# Designing a minibinder for a Weissella N-acetyltransferase

The target is an N-acetyltransferase from Weissella, possibly a single domain of it: MVIREADTLADYAGILAIDEVVWNDTNAPVAMQKWSDASSFKAAMTAEGRRHGVAVDENNAVLGYVEFSSRFPSHRYKWDIGLGVAPAAQGQGVGGQLLAWLQELARQEKMHKITLRVLGTNPKAMHLYKRAGFKQVGELKDEFYLDGHFVDDYLMDWFVD

The starting design is a 63-residue minibinder: GFGWLYYMTRRERLEYTLEALQRRLGELQEKAANPESREDLAETLDSIAATISAIEQTLEAMK

In silico complex, binder last:
């Protein structure tokens, strides 16, 4: 398994394939934008400055990804991130390795911190981020109404040393 | 990284993406005025233009 920054159309097609099966109305507070093809997706991500790390197998099939970006010029030293792992690759440490790769990249690029949001209905992701050294810095109680019930949203940070 | 998108409507997200693509298109078109870089940029320019057109059609259909 190799982790690298996304580059090829095949990389972006793999990210889209993960998004199609991972995100749904019960675990995503906002519907994900549907992209008709990898070329349009890559063009939009590049234009918005949204970067991706991909974990690939020996055939260059995407097992998981981490998306990271600075939303505004005033966020130039902060990355907001999202993480997705293909169902067949879950439970194999892919998410932890993607986070470790991103944390090292953050040191190299002299970032200040990484921040993320995670829903209270996702204890596996919360545990993963905690093991990677992220700390909860906020709780938004009953922030979303999903699948017939209120869901808390958590803000977590990791500071670059 | 998806948190800031949670507080935008679908129309607002599409408009944000459209503005980013339009800015990028302008930047690359200026670079493509140089003949030495024009061929290298052609596929990217075509992809951006096609993506802009698709988003514009989606926004029009939402009226």
């Amino acid at each position: 398994m190799v982790i690298r920054e996304a580059d090829t159309l095949a990389d972006y097609a793999g990210i889209l394939a993960i998004d199609e099966v991972v995100w749904n109305d019960t675990n995503a507070p906002v519907a994900m934008q549907k992209w008709s093809d990898a070329s349009s997706f890559k063009a939009a991500m590049t234009a918005e400055g949204r970067r991706h790390g991909v974990a690939v197998d020996e055939n260059n099939a995407v097992l998981g990804y981490v998306e990271f970006s600075s939303r505004f010029p005033s966020h130039r030293y902060k990355w907001d991130i999202g993480l997705g792992v293909a169902p067949a690759a879950q439970g194999q440490g892919v998410g932890g390795q993607l986070l470790a790769w991103l944390q090292e990249l953050a040191r190299q690029e002299k970032m200040h911190k990484i921040t993320l949001r995670v829903l209270g209905t996702n204890p596996k992701a919360m545990h993963l981020y905690k093991r990677a050294g992220f700390k909860q810095v906020g709780e938004l109680k009953d922030e979303f109404y999903l699948d017939g019930h209120f869901v808390d949203d958590y803000l977590m940070d990791w500071f670059v040393d | 990284g998806f948190g800031w998108l949670y507080y935008m409507t679908r129309r607002e997200r599409l408009e944000y993406t459209l503005e980013a693509l339009q800015r990028r298109l302008g930047e690359l078109q200026e670079k493509a005025a140089n003949p030495e870089s024009r061929e290298d940029l052609a596929e990217t320019l075509d992809s951006i233009a096609a993506t802009i057109s698709a988003i514009e059609q989606t926004l029009e259909a939402m009226k």

The site combines a target loop (P29 to D37), the helix that follows (S39 to E48), and outlying residues such as R71, R117 and F144. The binder meets it with an N-terminal loop and two helices. All structures and binding outcomes here are computed predictions, and none is an assay measurement.

## Step 1: A20->S

A20, in the binder's first helix, packs against target A47 and E48. Consider A20->S, which is predicted to worsen binding relative to the starting design. The variant has no reliable pose, so the cause is unclear and the replacement is dropped.

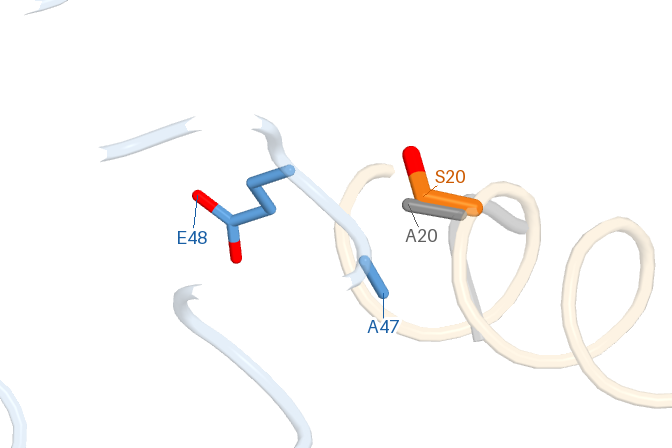
A20->S laid onto the earlier pose near target A47 and E48, with the old side chain gray, the new one orange and target residues blue. These views use one predicted model apiece and draw its polar contacts as dashes; some don't hold up in repeat predictions, and the text doesn't count them.

## Step 2: T17->F and S47->R

Binder T17 packs against target A44 and E48 and hydrogen-bonds to E48, while S47, in the second helix, hydrogen-bonds to target S39. The binder with both replacements is expected to bind less avidly than the best design so far. Its placement is uncertain. Each replacement trades a bonding hydroxyl for bulk, so either could be responsible.

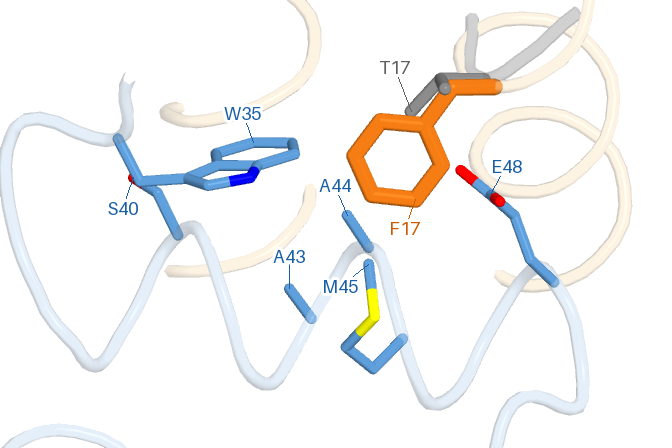
T17->F laid onto the earlier pose near target W35, A44 and E48.

## Step 3: R24->Y

Binder R24, in the first helix, rests on target A47. The prediction for R24->Y is a better binder. Tyrosine keeps A47 and also reaches T46, plausibly because a flat ring covers these small side chains better than a flexible, charged arginine. This becomes the best design so far.

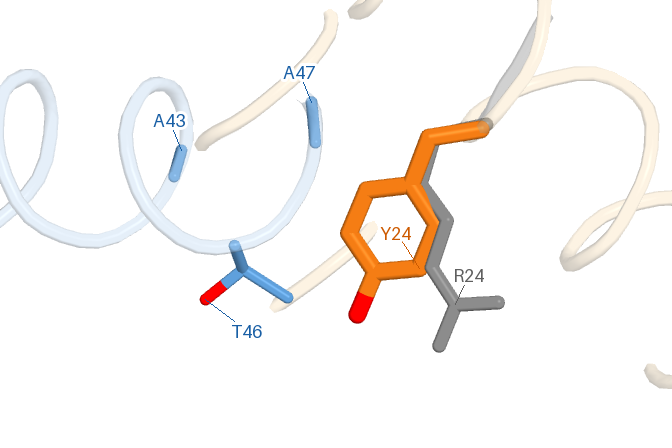
R24->Y with target A43, T46 and A47.

## Step 4: F2->G and W4->R

In the binder's loop, F2 lies against target W23, M32, Y65, E67 and G82, while W4 packs on R50 and R71. The modelled interface with both replacements is likely worse than that of the best design so far. No dependable pose emerges. Losing aromatic packing may be the cost, or placing an arginine beside target arginines.

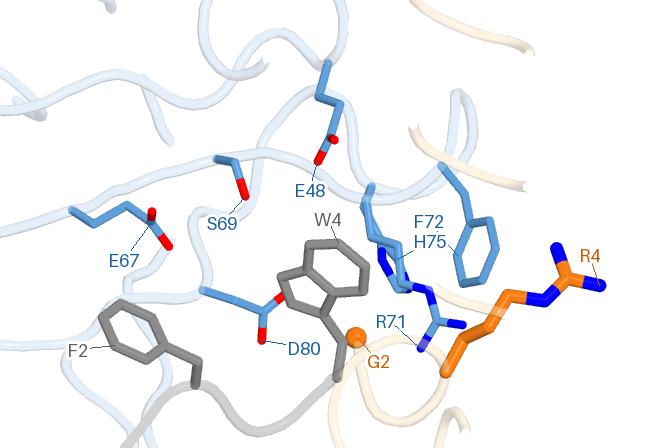
F2->G and W4->R laid onto the earlier pose near target E67, R71 and D80.

## Step 5: L5->V and T51->V

Binder L5 only grazes target V30 and R50, whereas T51 packs against and hydrogen-bonds to target S40. This variant is predicted to bind far less strongly, and it cannot be placed with confidence. Valine has threonine's shape without its hydroxyl, so the lost bond is a suspect, though L5->V may contribute.

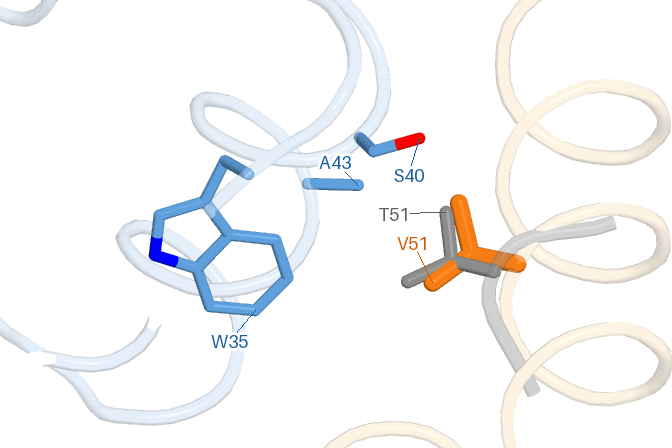
T51->V with target W35, S40 and A43.

## Step 6: L5->N and R13->Q

Binder L5, at the fringe of target V30 and R50, now changes along with R13, which hydrogen-bonds to the backbone of target A31. With these replacements, the computed affinity falls sharply, and the pose is unresolved. The shorter glutamine may miss A31, but the two effects cannot be separated.

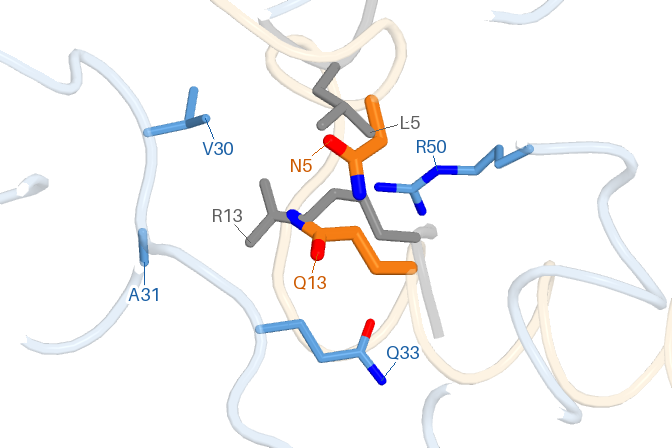
L5->N and R13->Q with target V30, A31, Q33 and R50.

## Step 7: R10->Y and Q29->I

Neither R10 nor Q29, both in the binder's first helix, touches the target steadily. Consider this pair, which is predicted to improve binding greatly. Y10 packs against target A31 and Q33, while I29 makes no lasting contact.

The pose also shifts. Binder L14, T17 and L21 gain packing on target Q33, W35 and A44, respectively. Binder F2 leaves G82, L21 leaves A43, and S47 loses its bond to S39. A ring against the target loop is an attractive explanation, but isoleucine could act through the binder's fold. Both replacements enter the best design so far.

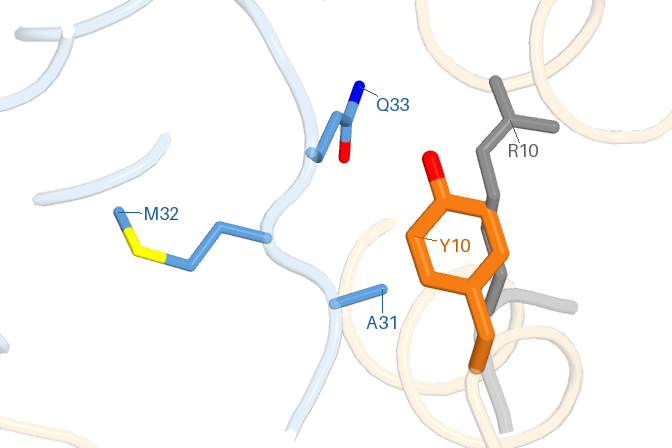
R10->Y with target A31, M32 and Q33.

## Step 8: R11->Q and A20->S

Binder R11 has no steady target contact, and A20 sits on target A47 and E48. In the model, this binder should bind about as avidly as the best design so far. Q11 stays clear of the target and S20 keeps alanine's contacts, which may explain the indifference. Neither is kept.

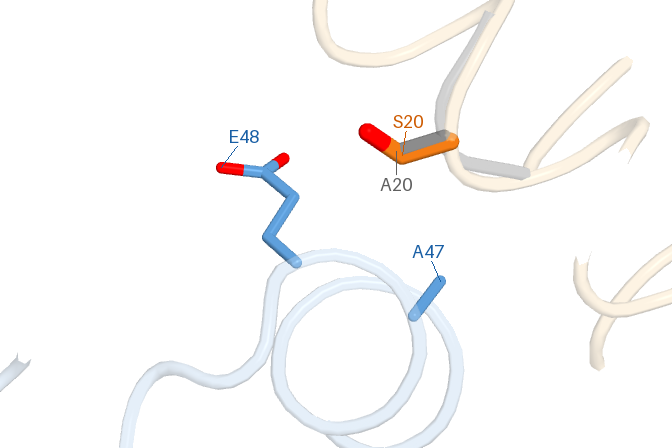
A20->S with target A47 and E48.

## Step 9: L14->A and Y24->D

Binder L14 packs on target Q33, and Y24 on T46 and A47. The prediction for this pair is a worse binder. A14 loses Q33 and D24 retains only A47, although binder A61 picks up Q33. Both replacements shrink a packing side chain, which probably costs buried surface, and both are discarded.

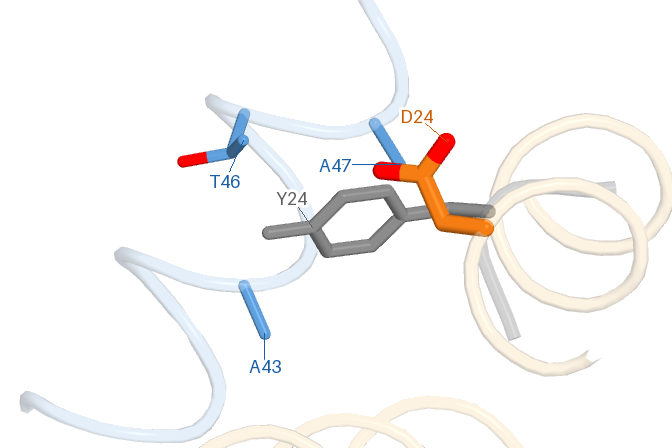
Y24->D with target A43, T46 and A47.

## Step 10: A20->S and D40->N

Binder A20 touches target A47 and E48, while D40, in the second helix, has no regular target partner. The modelled interface is likely about equal to that of the best design so far. S20 packs as before, N40 remains unengaged, and binder G1 gains a backbone hydrogen bond to target Y65 without evident benefit.

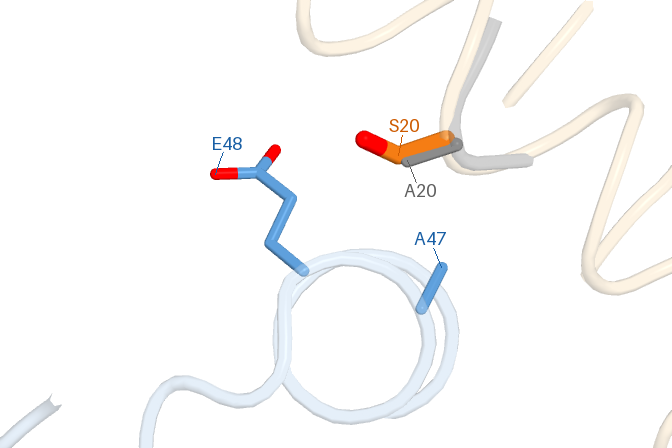
A20->S beside target A47 and E48.

## Step 11: T9->S and A20->S

Binder T9, in the loop, makes no steady contact, and A20 lies against target A47 and E48. This variant is predicted to bind about as strongly as the best design so far. Both serines preserve the contact pattern, as one might expect of small changes.

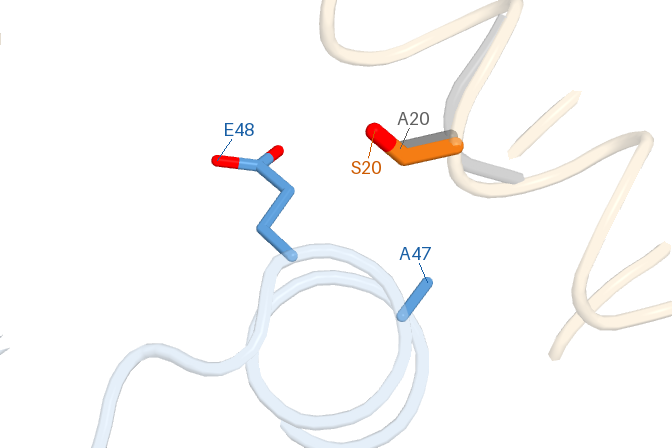
A20->S next to target A47 and E48.

## Step 12: A20->S

Binder A20, still against target A47 and E48, now changes alone. With A20->S, the computed affinity stays about where it was, and serine keeps both contacts. The same replacement was unfavorable in step 1. The improved interface may be more forgiving, though the contacts do not settle this.

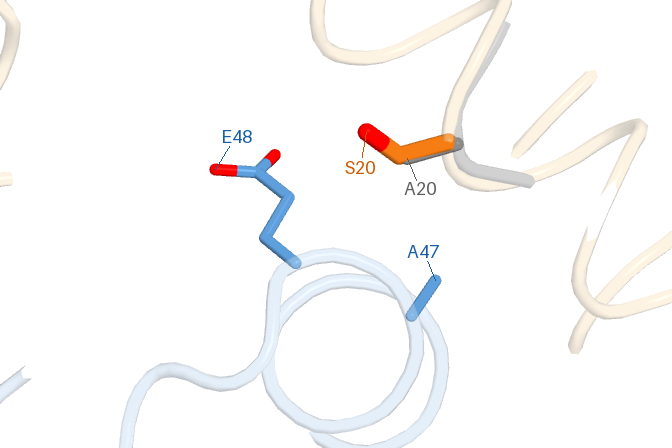
A20->S facing target A47 and E48.

## Step 13: L5->E and A20->S

Binder L5 brushes target V30, and A20 packs on A47 and E48. Consider this pair, which is predicted to leave binding essentially alone. S20 keeps its contacts, and E5 forms a salt bridge with target R71. Binder R13 trades its bond to A31 for a salt bridge with E48, but also approaches the like-charged target R50. Gains and losses may cancel, and the best design so far stands.

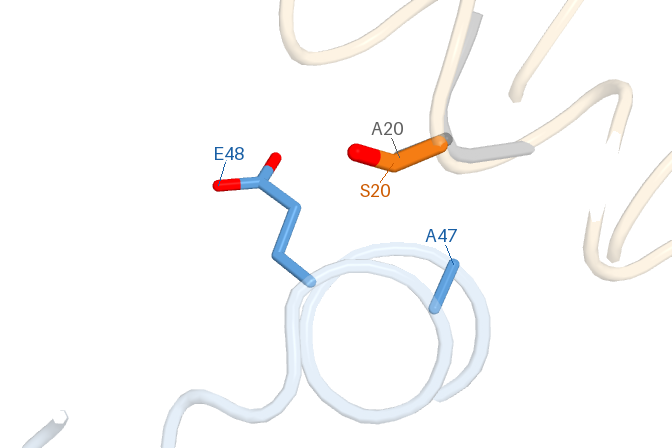
A20->S against target A47 and E48.

## Step 14: T9->S

Binder T9 has no lasting partner on the target. The binder with T9->S is expected to bind about as avidly as the best design so far. Binder F2 gains contact with target P29, but S9 makes none, suggesting that threonine's methyl group matters little here.

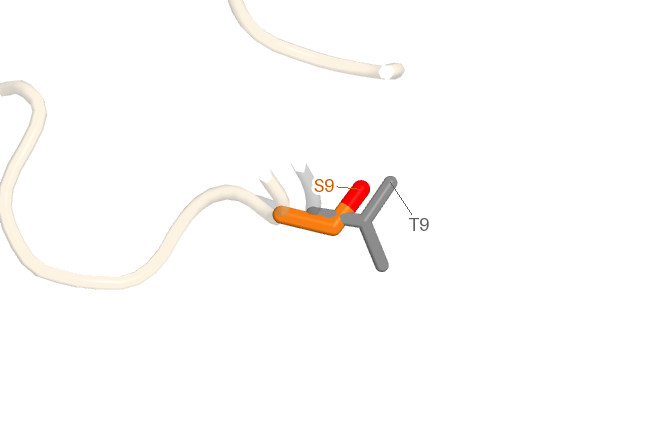
T9->S, with no target residue close enough to be drawn.

## Step 15: A54->R

A54, in the binder's second helix, nestles against target W35 and S40. The prediction for A54->R is a far worse binder, with no trustworthy pose. Arginine is probably too large for a space that a methyl group fills, and the replacement is dropped.

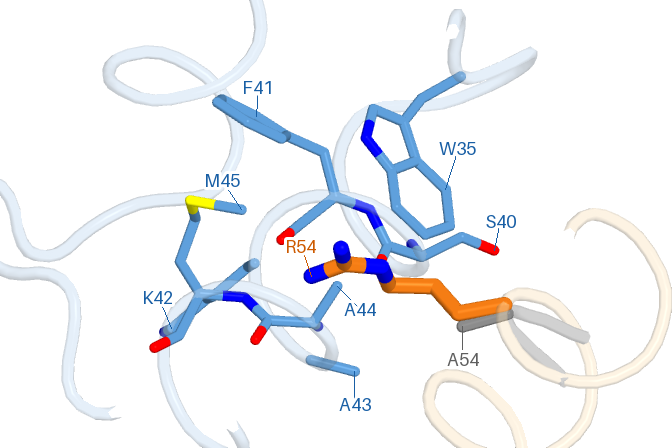
A54->R laid onto the earlier pose near target W35, S40 and A44.

## Step 16: Y10->F

Binder Y10 packs against target A31 and Q33. The modelled interface with Y10->F is likely on a par with that of the best design so far. F10 keeps both contacts and adds M32, while binder W4 and L5 gain packing on target R50 and V30. The hydroxyl appears dispensable, but with no advantage to removing it, Y10 stays.

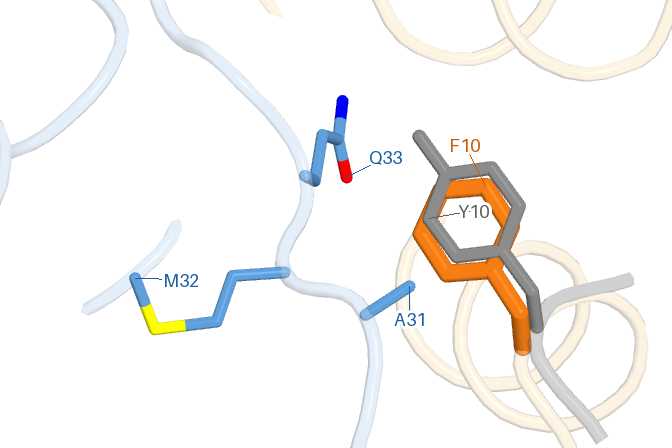
Y10->F with target A31, M32 and Q33.

## The resulting design

The overall best comes from step 7 and carries R10->Y, R24->Y and Q29->I: GFGWLYYMTYRERLEYTLEALQRYLGELIEKAANPESREDLAETLDSIAATISAIEQTLEAMK

It is predicted to bind far better than the starting design, with a confidently modelled interface.

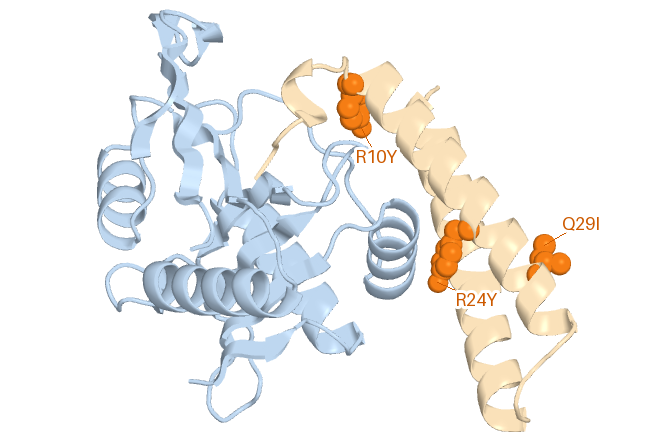
The whole complex, with the target pale blue, the binder pale orange and the side chains that differ from the start as orange spheres.

## What this target wants

The predictions favor aromatic rings on the binder's first helix: tyrosine at 24 over target T46 and A47, and tyrosine or phenylalanine at 10 over A31 and Q33, in a design that also carries I29. Between them, binder L14 and L21 supply packing, R13 and T17 hydrogen-bond to target A31 and E48, and position 20 accepts alanine or, in the improved design, serine.

In the binder's loop, aromatic F2, W4, Y6 and Y7 cover target M32, R71, F144 and R117. On the second helix, the predictions favor a small residue at 54 against target W35. Nearby, polar S53, Q57 and T58 form hydrogen bonds with the target, though they were never varied.

Above all, the predictions argue against arginine at binder position 54. With less certainty, because these changes came in pairs, they also disfavor stripping the loop's rings, shrinking L14 or Y24, and removing the hydrogen-bonding groups at 13, 17, 47 or 51. Conservative changes at binder positions 9, 11 and 40 appear to offer little.